Scientist: The target is a NarL/FixJ family DNA-binding response regulator from Actinoplanes, possibly just one domain: MPASGTSDRPRLTPREHAILELLAQGFTARAMARRLGVAPATVSKHLQNVYRKLGTSDRLVTVLTAQRLRILP

The starting binder is an antibody Fv: VH: EVKLEESGGGLVQPGGSMKLSCAASGFTFSFYRMDWVRQSPEKGLEWVAEIRSKANNYATNYAESVKGRFTISRDDSRSVVYLQMNNLKPEDTGIYYCTGMGLSYWGQGTTLTVSS VL: DIVLTQSPASLAVSLGQRATISCRASESVYKDGDDLLNWFQQKAGQPPKFLIYAASNLFSGVPARFSGSGSGTDFSLIIHPVEEDDTAVYFCQQEAKIPWTFGGGTKLEIK

Modelled complex:
């Protein structure tokens, strides 16, 4: 039996949620990397996953989508 | 909404000890560096200490003026950062701010007064 | 330690005009592709509020009339047009080298 079908929103990992928090604040990828203590390439990978999971391709739409889905306040 | 709430300040005699706490909410606390910054009329804004995330092995750094006397720590399960302050001096007097996400967010501060 | 020197110590600016606040670092704050110089606003009785990171990037919710410029050791915060709500002390702060340090502040008054 598939585990899906009970949630109205995509499941983000904790790291992806942190990336989304920073994206909502307008941080650049390098600024996100510094706040998280990781390499910029790691940020880019997680950001690509966030875009894929939310079905978006830019910061503004991604943030608005996350707010509509109650993933962000 | 990101919230940071400091507590534990007060009046203490020189040589005394005090422990500050900062309760955090509204962000994924465990992924970010947390800092303490203090402010006094004499010295202005002065960074005190940082504690980094688990990804950076909880590494700590201190201002030279507080090394050996202050200890920063965190409890990620409770989203709290602490500052244990020992051998307090009058020059430690000030408002102590808890900060999060690389100094992006600040609490309202808690006042420490070290006076004989 | 990187010393940040702000000028002027205070200024008074008419409503709607331009305010320019300078910050000079004792050594370069350029690191890892960015000039790691931040700006903060502090109103009386409040904690500092984050305005600008990496010299010129506005933090979330900061009005577009705030801007930052500069590189290396010389930086400016520009407020244009100045509004009543901008009465505050402004601080620069660097994240290039521990210990993280702050400027001495610049008091802005609106005439």
């Amino acid at each position: 039996m598939p585990a899906s079908g009970t949630s109205d929103r995509p499941r983000l990992t904790p790291r992806e949620h942190a990336i989304l928090e920073l994206l909502a604040q307008g941080f650049t990828a390098r600024a996100m990397a510094r706040r998280l203590g990781v390499a910029p390439a790691t940020v880019s990978k997680h950001l690509q996953n966030v875009y894929r999971k939310l079905g978006t391709s830019d910061r503004l739409v991604t943030v608005l989508t996350a707010q509509r889905l109650r993933i962000l306040p | 909404e990101v919230k940071l709430e400091e507590s534990g300040g007060g009046l203490v005699q020189p040589g005394g000890s005090m422990k500050l706490s900062c309760a955090a909410s509204g962000f994924t606390f465990s992924f970010y560096r947390m800092d303490w910054v203090r402010q006094s009329p004499e010295k202005g804004l002065e960074w005190v200490a940082e504690i980094r995330s688990k990804a950076n092995n909880y590494a700590t750094n201190y201002a030279e003026s507080v090394k050996g006397r202050f200890t920063i720590s965190r409890d990620d399960s409770r989203s709290v950062v602490y500052l244990q302050m020992n051998n307090l001096k009058p020059e430690d007097t000030g408002i102590y701010y808890c900060t999060g996400m690389g100094l992006s967010y600040w609490g309202q501060g808690t006042t420490l007064t070290v006076s004989s | 330690d990187i010393v940040l020197t702000q000028s002027p110590a205070s200024l008074a600016v008419s409503l709607g005009q331009r305010a320019t606040i300078s910050c000079r670092a004792s050594e370069s704050v350029y690191k890892d592709g960015d000039d790691l110089l931040n700006w903060f606003q502090q109103k009386a009785g409040q904690p500092p509020k984050f305005l600008i990171y990496a010299a010129s990037n506005l933090f979330s919710g900061v009005p577009a009339r705030f801007s930052g410029s500069g590189s290396g050791t010389d930086f400016s915060l520009i407020i244009h047009p100045v509004e009543e709500d901008d009465t505050a002390v402004y601080f620069c702060q660097q994240e290039a080298k521990i210990p993280w340090t702050f400027g001495g502040g610049t008091k802005l008054e609106i005439k």

Where does it sit?

Colleague: On helical residues from P14 to L36, plus loop residues G26, F27, T28 and G37. Unprefixed residues are the target's; H: and L: mark the antibody's heavy and light chains, each numbered sequentially. All structures and outcomes here are computed, and none is measured.

Scientist: The first round is H:M101I, in CDR-H3. The methionine rests against L22 and hydrogen-bonds to R35 through its backbone. Is the variant predicted to be the better binder?

Colleague: Yes, predicted better, so it becomes the working design. Isoleucine leans on R35, while H:T28 loses its hydrogen bonds to E21 and H:Y32 its bond to A18. Those changes don't explain the gain, though a branched side chain might steady the loop.

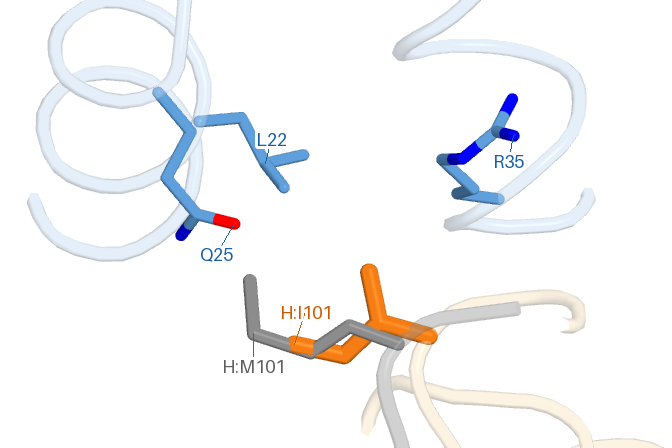
H:M101I near target L22, Q25 and R35, with the old side chain gray, the new one orange and target residues blue. The close-ups each come from a single predicted structure, whose polar contacts are dashed; some don't hold up in repeat predictions, and the text doesn't count them.

Scientist: In CDR-L2, L:F59 touches F27 and L:S60 touches Q25. Does predicted binding survive L:F59Y with L:S60F?

Colleague: Yes, intact but no better, so neither is kept. Tyrosine stays on F27 and hydrogen-bonds to Q25, and phenylalanine also meets Q25, for no net benefit.

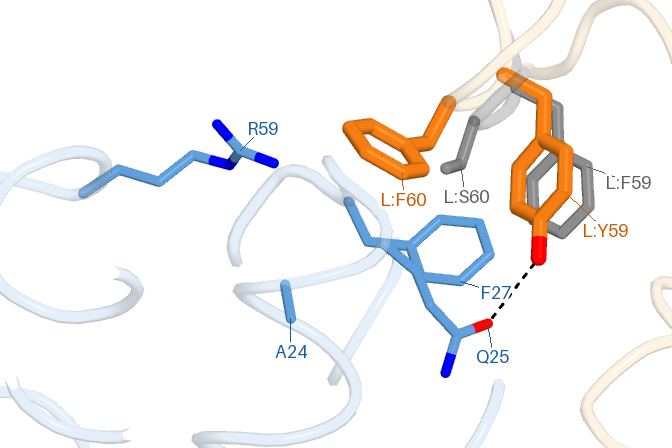
L:F59Y and L:S60F near target Q25 and F27.

Scientist: L:L36, in CDR-L1, lies against R34. Say whether L:L36Y hurts or helps.

Colleague: It hurts, in the prediction. Tyrosine still touches R34 and L:E95 gains a backbone hydrogen bond to it, but L:D34 loses its salt bridge there. The ring may displace the arginine.

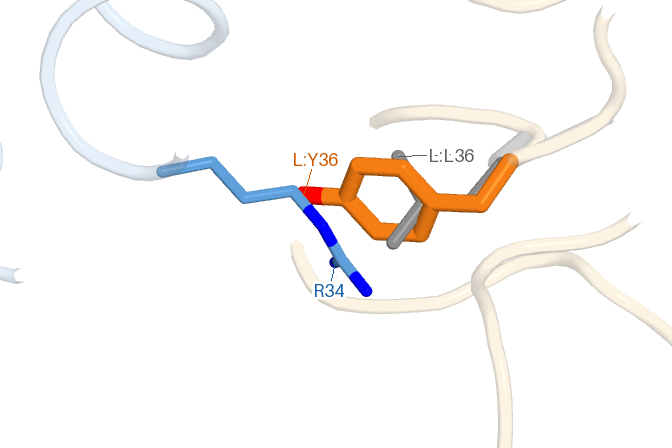
L:L36Y beside target R34.

Scientist: H:Y32, in CDR-H1, contacts L22, R35 and L36. Is H:Y32L something I'd regret ordering?

Colleague: Not really; expected binding is about unchanged, and tyrosine stays. Leucine keeps R35 and L36 but loses L22, while H:T28 regains its bonds to E21. The ring seems dispensable here.

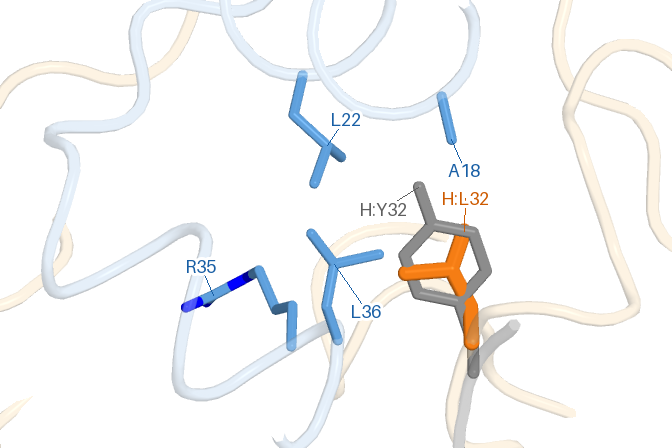
H:Y32L among target A18, L22, R35 and L36.

Scientist: Take L:L36R with L:F59E, replacing the side chains on R34 and F27. Is that predicted to bind better?

Colleague: No, far worse, with no reliable placement on the target. Arginine could repel R34, and glutamate is a poor partner for F27's ring, but either or both could be responsible.

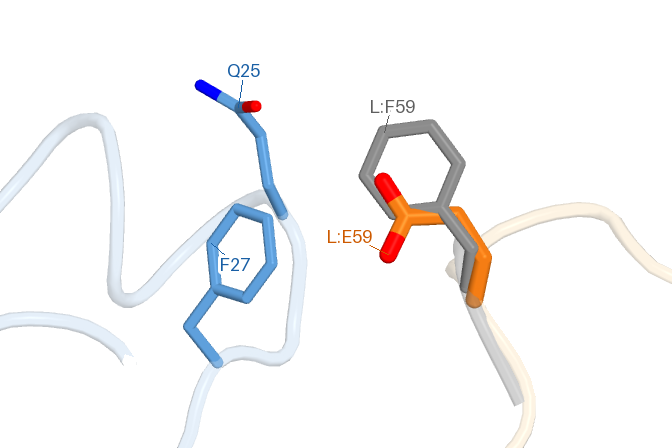
L:F59E near target Q25 and F27, with the variant laid onto the earlier pose.

Scientist: H:F31 covers P14, R15 and A18, while L:D34 forms salt bridges with R30 and R34. Does binding survive H:F31W plus L:D34F?

Colleague: No, it's predicted to weaken greatly, and no convincing complex emerges. Removing the charge that pairs with both arginines is a plausible cause, though tryptophan's bulk could contribute.

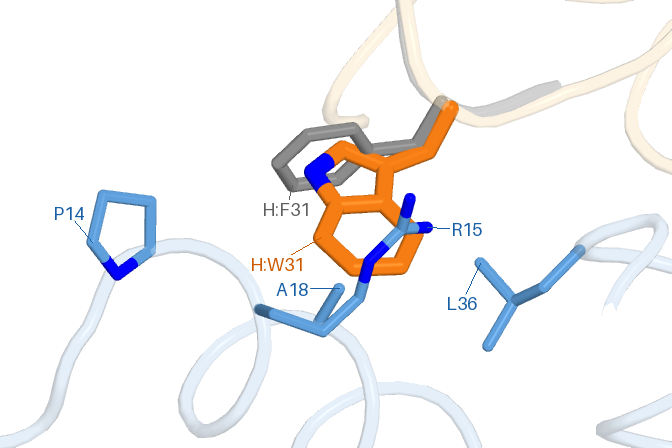
H:F31W near target P14, R15 and A18, with the variant overlaid on the earlier pose.

Scientist: Does L:F59Y alone, at the contact with F27, hurt or help?

Colleague: It hurts predicted binding badly. Tyrosine again touches F27 and bonds to Q25, and H:T28 gains a bond to E21, so the contacts don't account for it. L:S60F apparently offset the cost earlier.

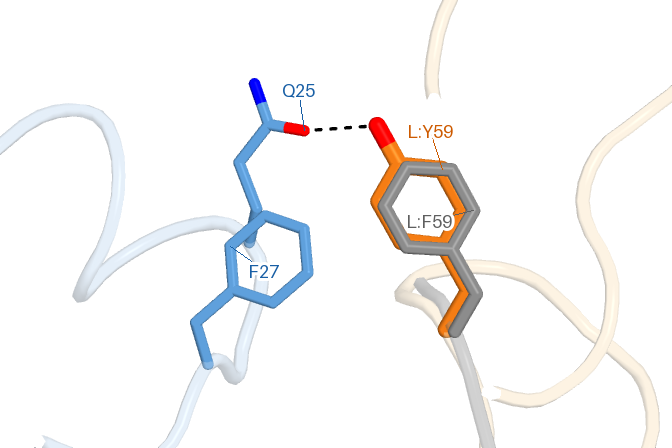
L:F59Y beside target Q25 and F27.

Scientist: H:T28 now has no stable contact, and H:F31 still covers P14, R15 and A18. Would I regret H:T28S with H:F31E?

Colleague: No, predicted binding improves, and both enter the working design. Serine touches A18 and hydrogen-bonds to H17 and E21. Glutamate keeps P14 and A18 and forms a salt bridge with R15, while H:Y32 regains bonds to A18 and E21. CDR-H1 seems better seated, though this round can't divide the credit.

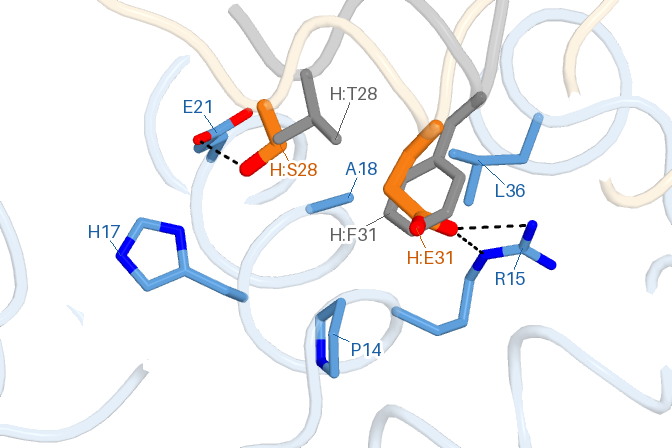
H:T28S and H:F31E along target P14, R15, H17, A18 and E21.

Scientist: H:G102, in CDR-H3, only grazes R35. Is H:G102Y the better binder in the prediction?

Colleague: No, far worse. The antibody shifts, and tyrosine meets R68 and L69 instead. H:I101 and H:S104 lose hydrogen bonds to R35, and H:N56 loses its bond to G37. A broad, rigid ring probably doesn't fit the original arrangement.

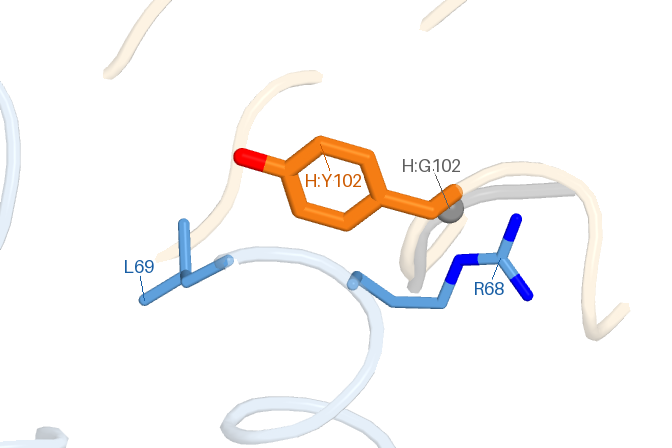
H:G102Y near target R68 and L69, with the old binder laid onto the new pose.

Scientist: L:D34 pairs with R30 and R34. Does binding survive L:D34G?

Colleague: No, it's expected to weaken sharply, with no dependable pose. This single mutation suggests the aspartate is an anchor, since glycine offers the arginines neither charge nor side-chain contact.

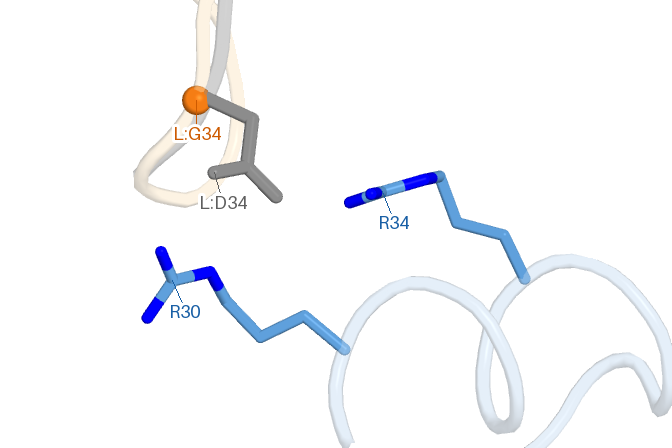
L:D34G near target R30 and R34, with the variant placed on the earlier pose.

Scientist: Back to the leucine against R34. Say whether L:L36S hurts or helps.

Colleague: It's predicted to hurt. Serine and the L:K31 backbone both hydrogen-bond to R34, but L:D34 no longer nestles against it. Given tyrosine's result too, leucine may have the size and hydrophobicity to hold that arginine in place.

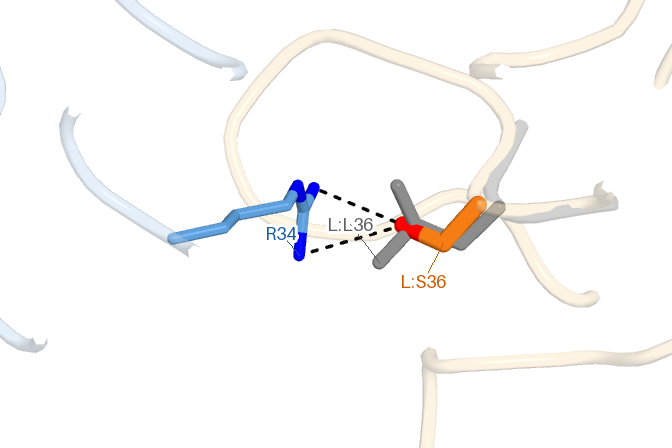
L:L36S beside target R34.

Scientist: H:I101 contacts R35, and H:Y105 lies against Q25 and hydrogen-bonds to it. Would I regret H:I101W with H:Y105D?

Colleague: Probably; computed binding gets far worse and the placement is uncertain. Tryptophan may crowd R35, or the short aspartate may miss Q25. The pair doesn't separate those possibilities.

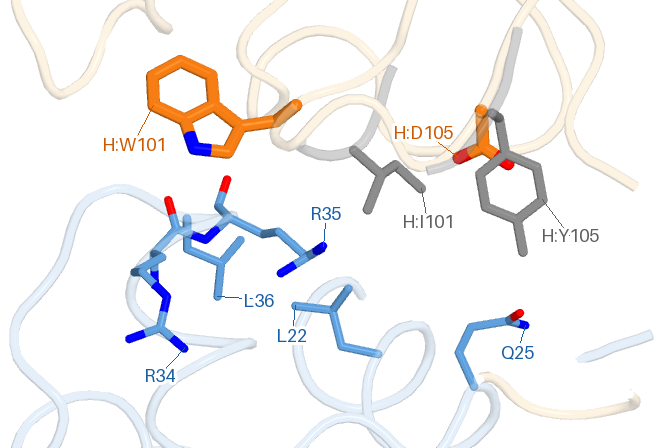
H:I101W and H:Y105D near target L22, Q25 and R35, with the variant on the earlier pose.

Scientist: Next is H:G102M, at the glycine skimming R35. Is it predicted to be the better binder?

Colleague: Yes, and it joins the working design. Methionine lies against R34 and R35, and the L:D32 backbone gains a hydrogen bond to R34. Arginines have hydrocarbon stems beneath their charged tips, and a flexible chain can likely follow them where tyrosine cannot.

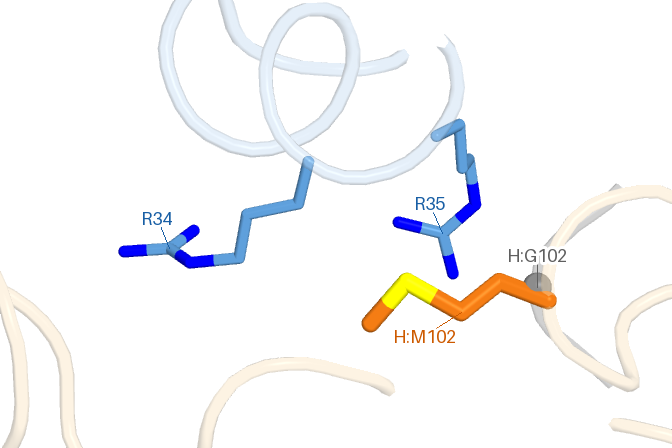
H:G102M beside target R34 and R35.

Scientist: H:S104, also in CDR-H3, hydrogen-bonds to R35. Does binding survive H:S104D?

Colleague: No, the prediction is much weaker, without a trustworthy pose. An acid beside arginine sounds attractive, but the larger carboxylate may lack room, or lose water without reaching a good salt-bridge geometry.

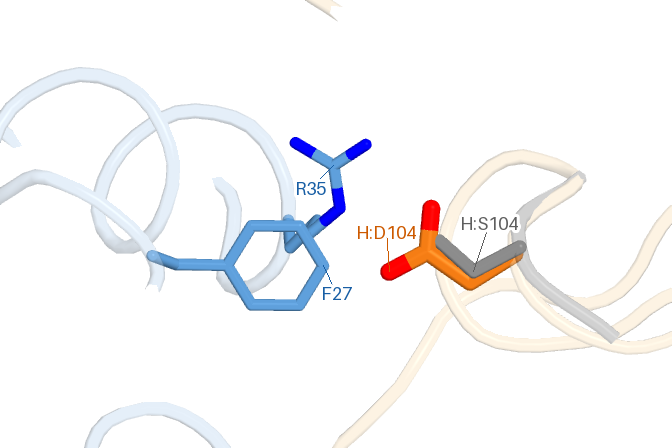
H:S104D near target F27 and R35, with the variant overlaid on the earlier pose.

Scientist: L:D34 bridges R30 and R34. Framework residue L:Y53 touches F27 and A31 and hydrogen-bonds to the backbone of G26 and T28. Does L:D34E with L:Y53N hurt or help?

Colleague: It hurts modelled binding. Glutamate touches R30 but keeps only the R34 salt bridge, asparagine retains only F27, and L:D32 loses its bond to R34. Both replacements seem to have the wrong reach, so neither takes sole blame.

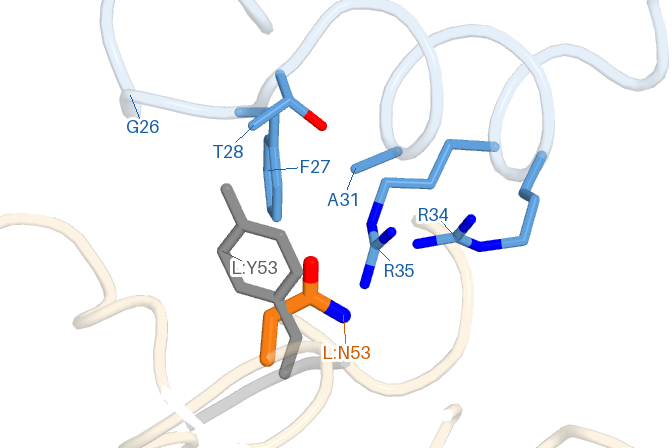
L:Y53N near target G26, F27, T28 and A31.

Scientist: H:E31 touches P14 and A18 and pairs with R15. Would I regret reverting it with H:E31F?

Colleague: Not really; predicted binding is about the same, and glutamate stays. Phenylalanine covers all three residues, while H:Y32 loses some contact with A18. The salt bridge looks optional, which points to H:T28S as the likelier source of the earlier gain.

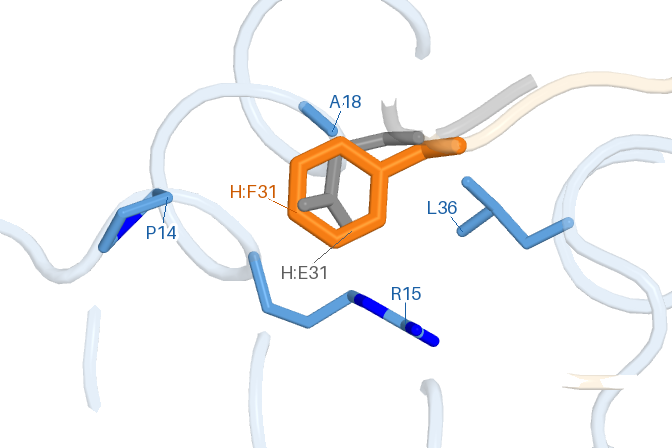
H:E31F near target P14, R15 and A18.

Scientist: L:N57, in CDR-L2, just brushes target T28. Is L:N57H predicted to bind better?

Colleague: No, far worse. The antibody moves, and histidine ends up on P14. The ring may not fit beside the target loop, though such slight original contact explains little.

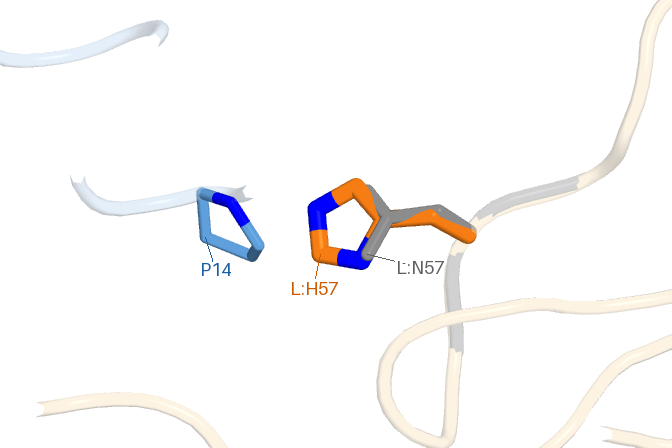
L:N57H near target P14, with the old binder laid onto the new pose.

Scientist: H:F27, in CDR-H1, hardly reaches E21. Does predicted binding survive H:F27M?

Colleague: Yes, intact without improving, so phenylalanine stays. Methionine hardly reaches E21 either, suggesting this position contributes little directly.

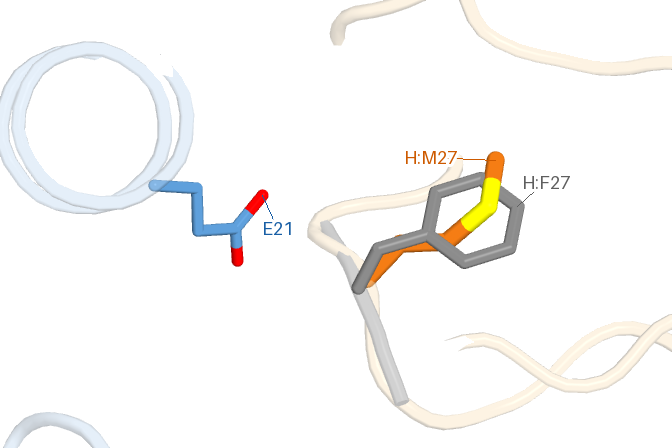
H:F27M near target E21.

Scientist: Which design comes out best overall?

Colleague: The one carrying H:T28S, H:F31E, H:M101I and H:G102M, with the original light chain. It's predicted to bind far better than the start, with a confidently modelled interface: VH: EVKLEESGGGLVQPGGSMKLSCAASGFSFSEYRMDWVRQSPEKGLEWVAEIRSKANNYATNYAESVKGRFTISRDDSRSVVYLQMNNLKPEDTGIYYCTGIMLSYWGQGTTLTVSS VL: DIVLTQSPASLAVSLGQRATISCRASESVYKDGDDLLNWFQQKAGQPPKFLIYAASNLFSGVPARFSGSGSGTDFSLIIHPVEEDDTAVYFCQQEAKIPWTFGGGTKLEIK

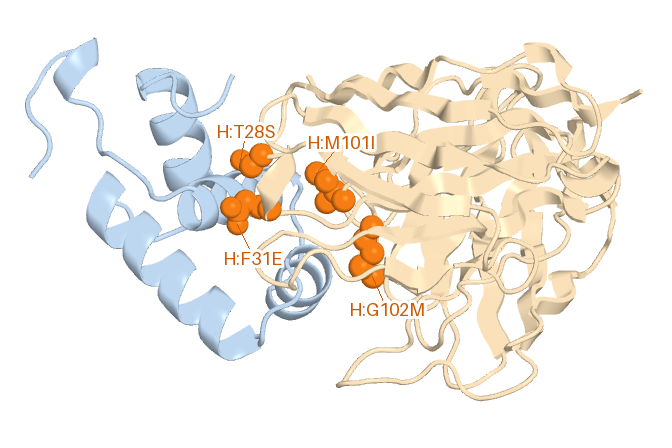
The final complex, with the target pale blue, the binder pale orange and side chains differing from the start as orange spheres.

Scientist: So what does this target want from a binder?

Colleague: The predictions favor close company for its arginines. Aspartate at L:34 pairs with R30 and R34, and leucine at L:36 supports R34. Isoleucine at H:101 lies against R35, flexible methionine at H:102 spans R34 and R35, and small, neutral serine at H:104 hydrogen-bonds to R35.

Around Q25 and the F27 loop, they favor keeping the aromatics L:Y53, L:F59 and H:Y105, although only L:F59 is changed on its own. Serine at H:28 suits H17 and E21. Its neighbors are more forgiving: H:31 accepts glutamate or phenylalanine, and H:32 tyrosine or leucine.

They argue against removing the L:34 charge, putting tyrosine at H:102 or histidine at L:57, and assuming any nearby arginine wants an acid. An extra hydrogen bond is no guarantee either, since both L:L36S and L:F59Y on its own add one and are predicted to bind worse.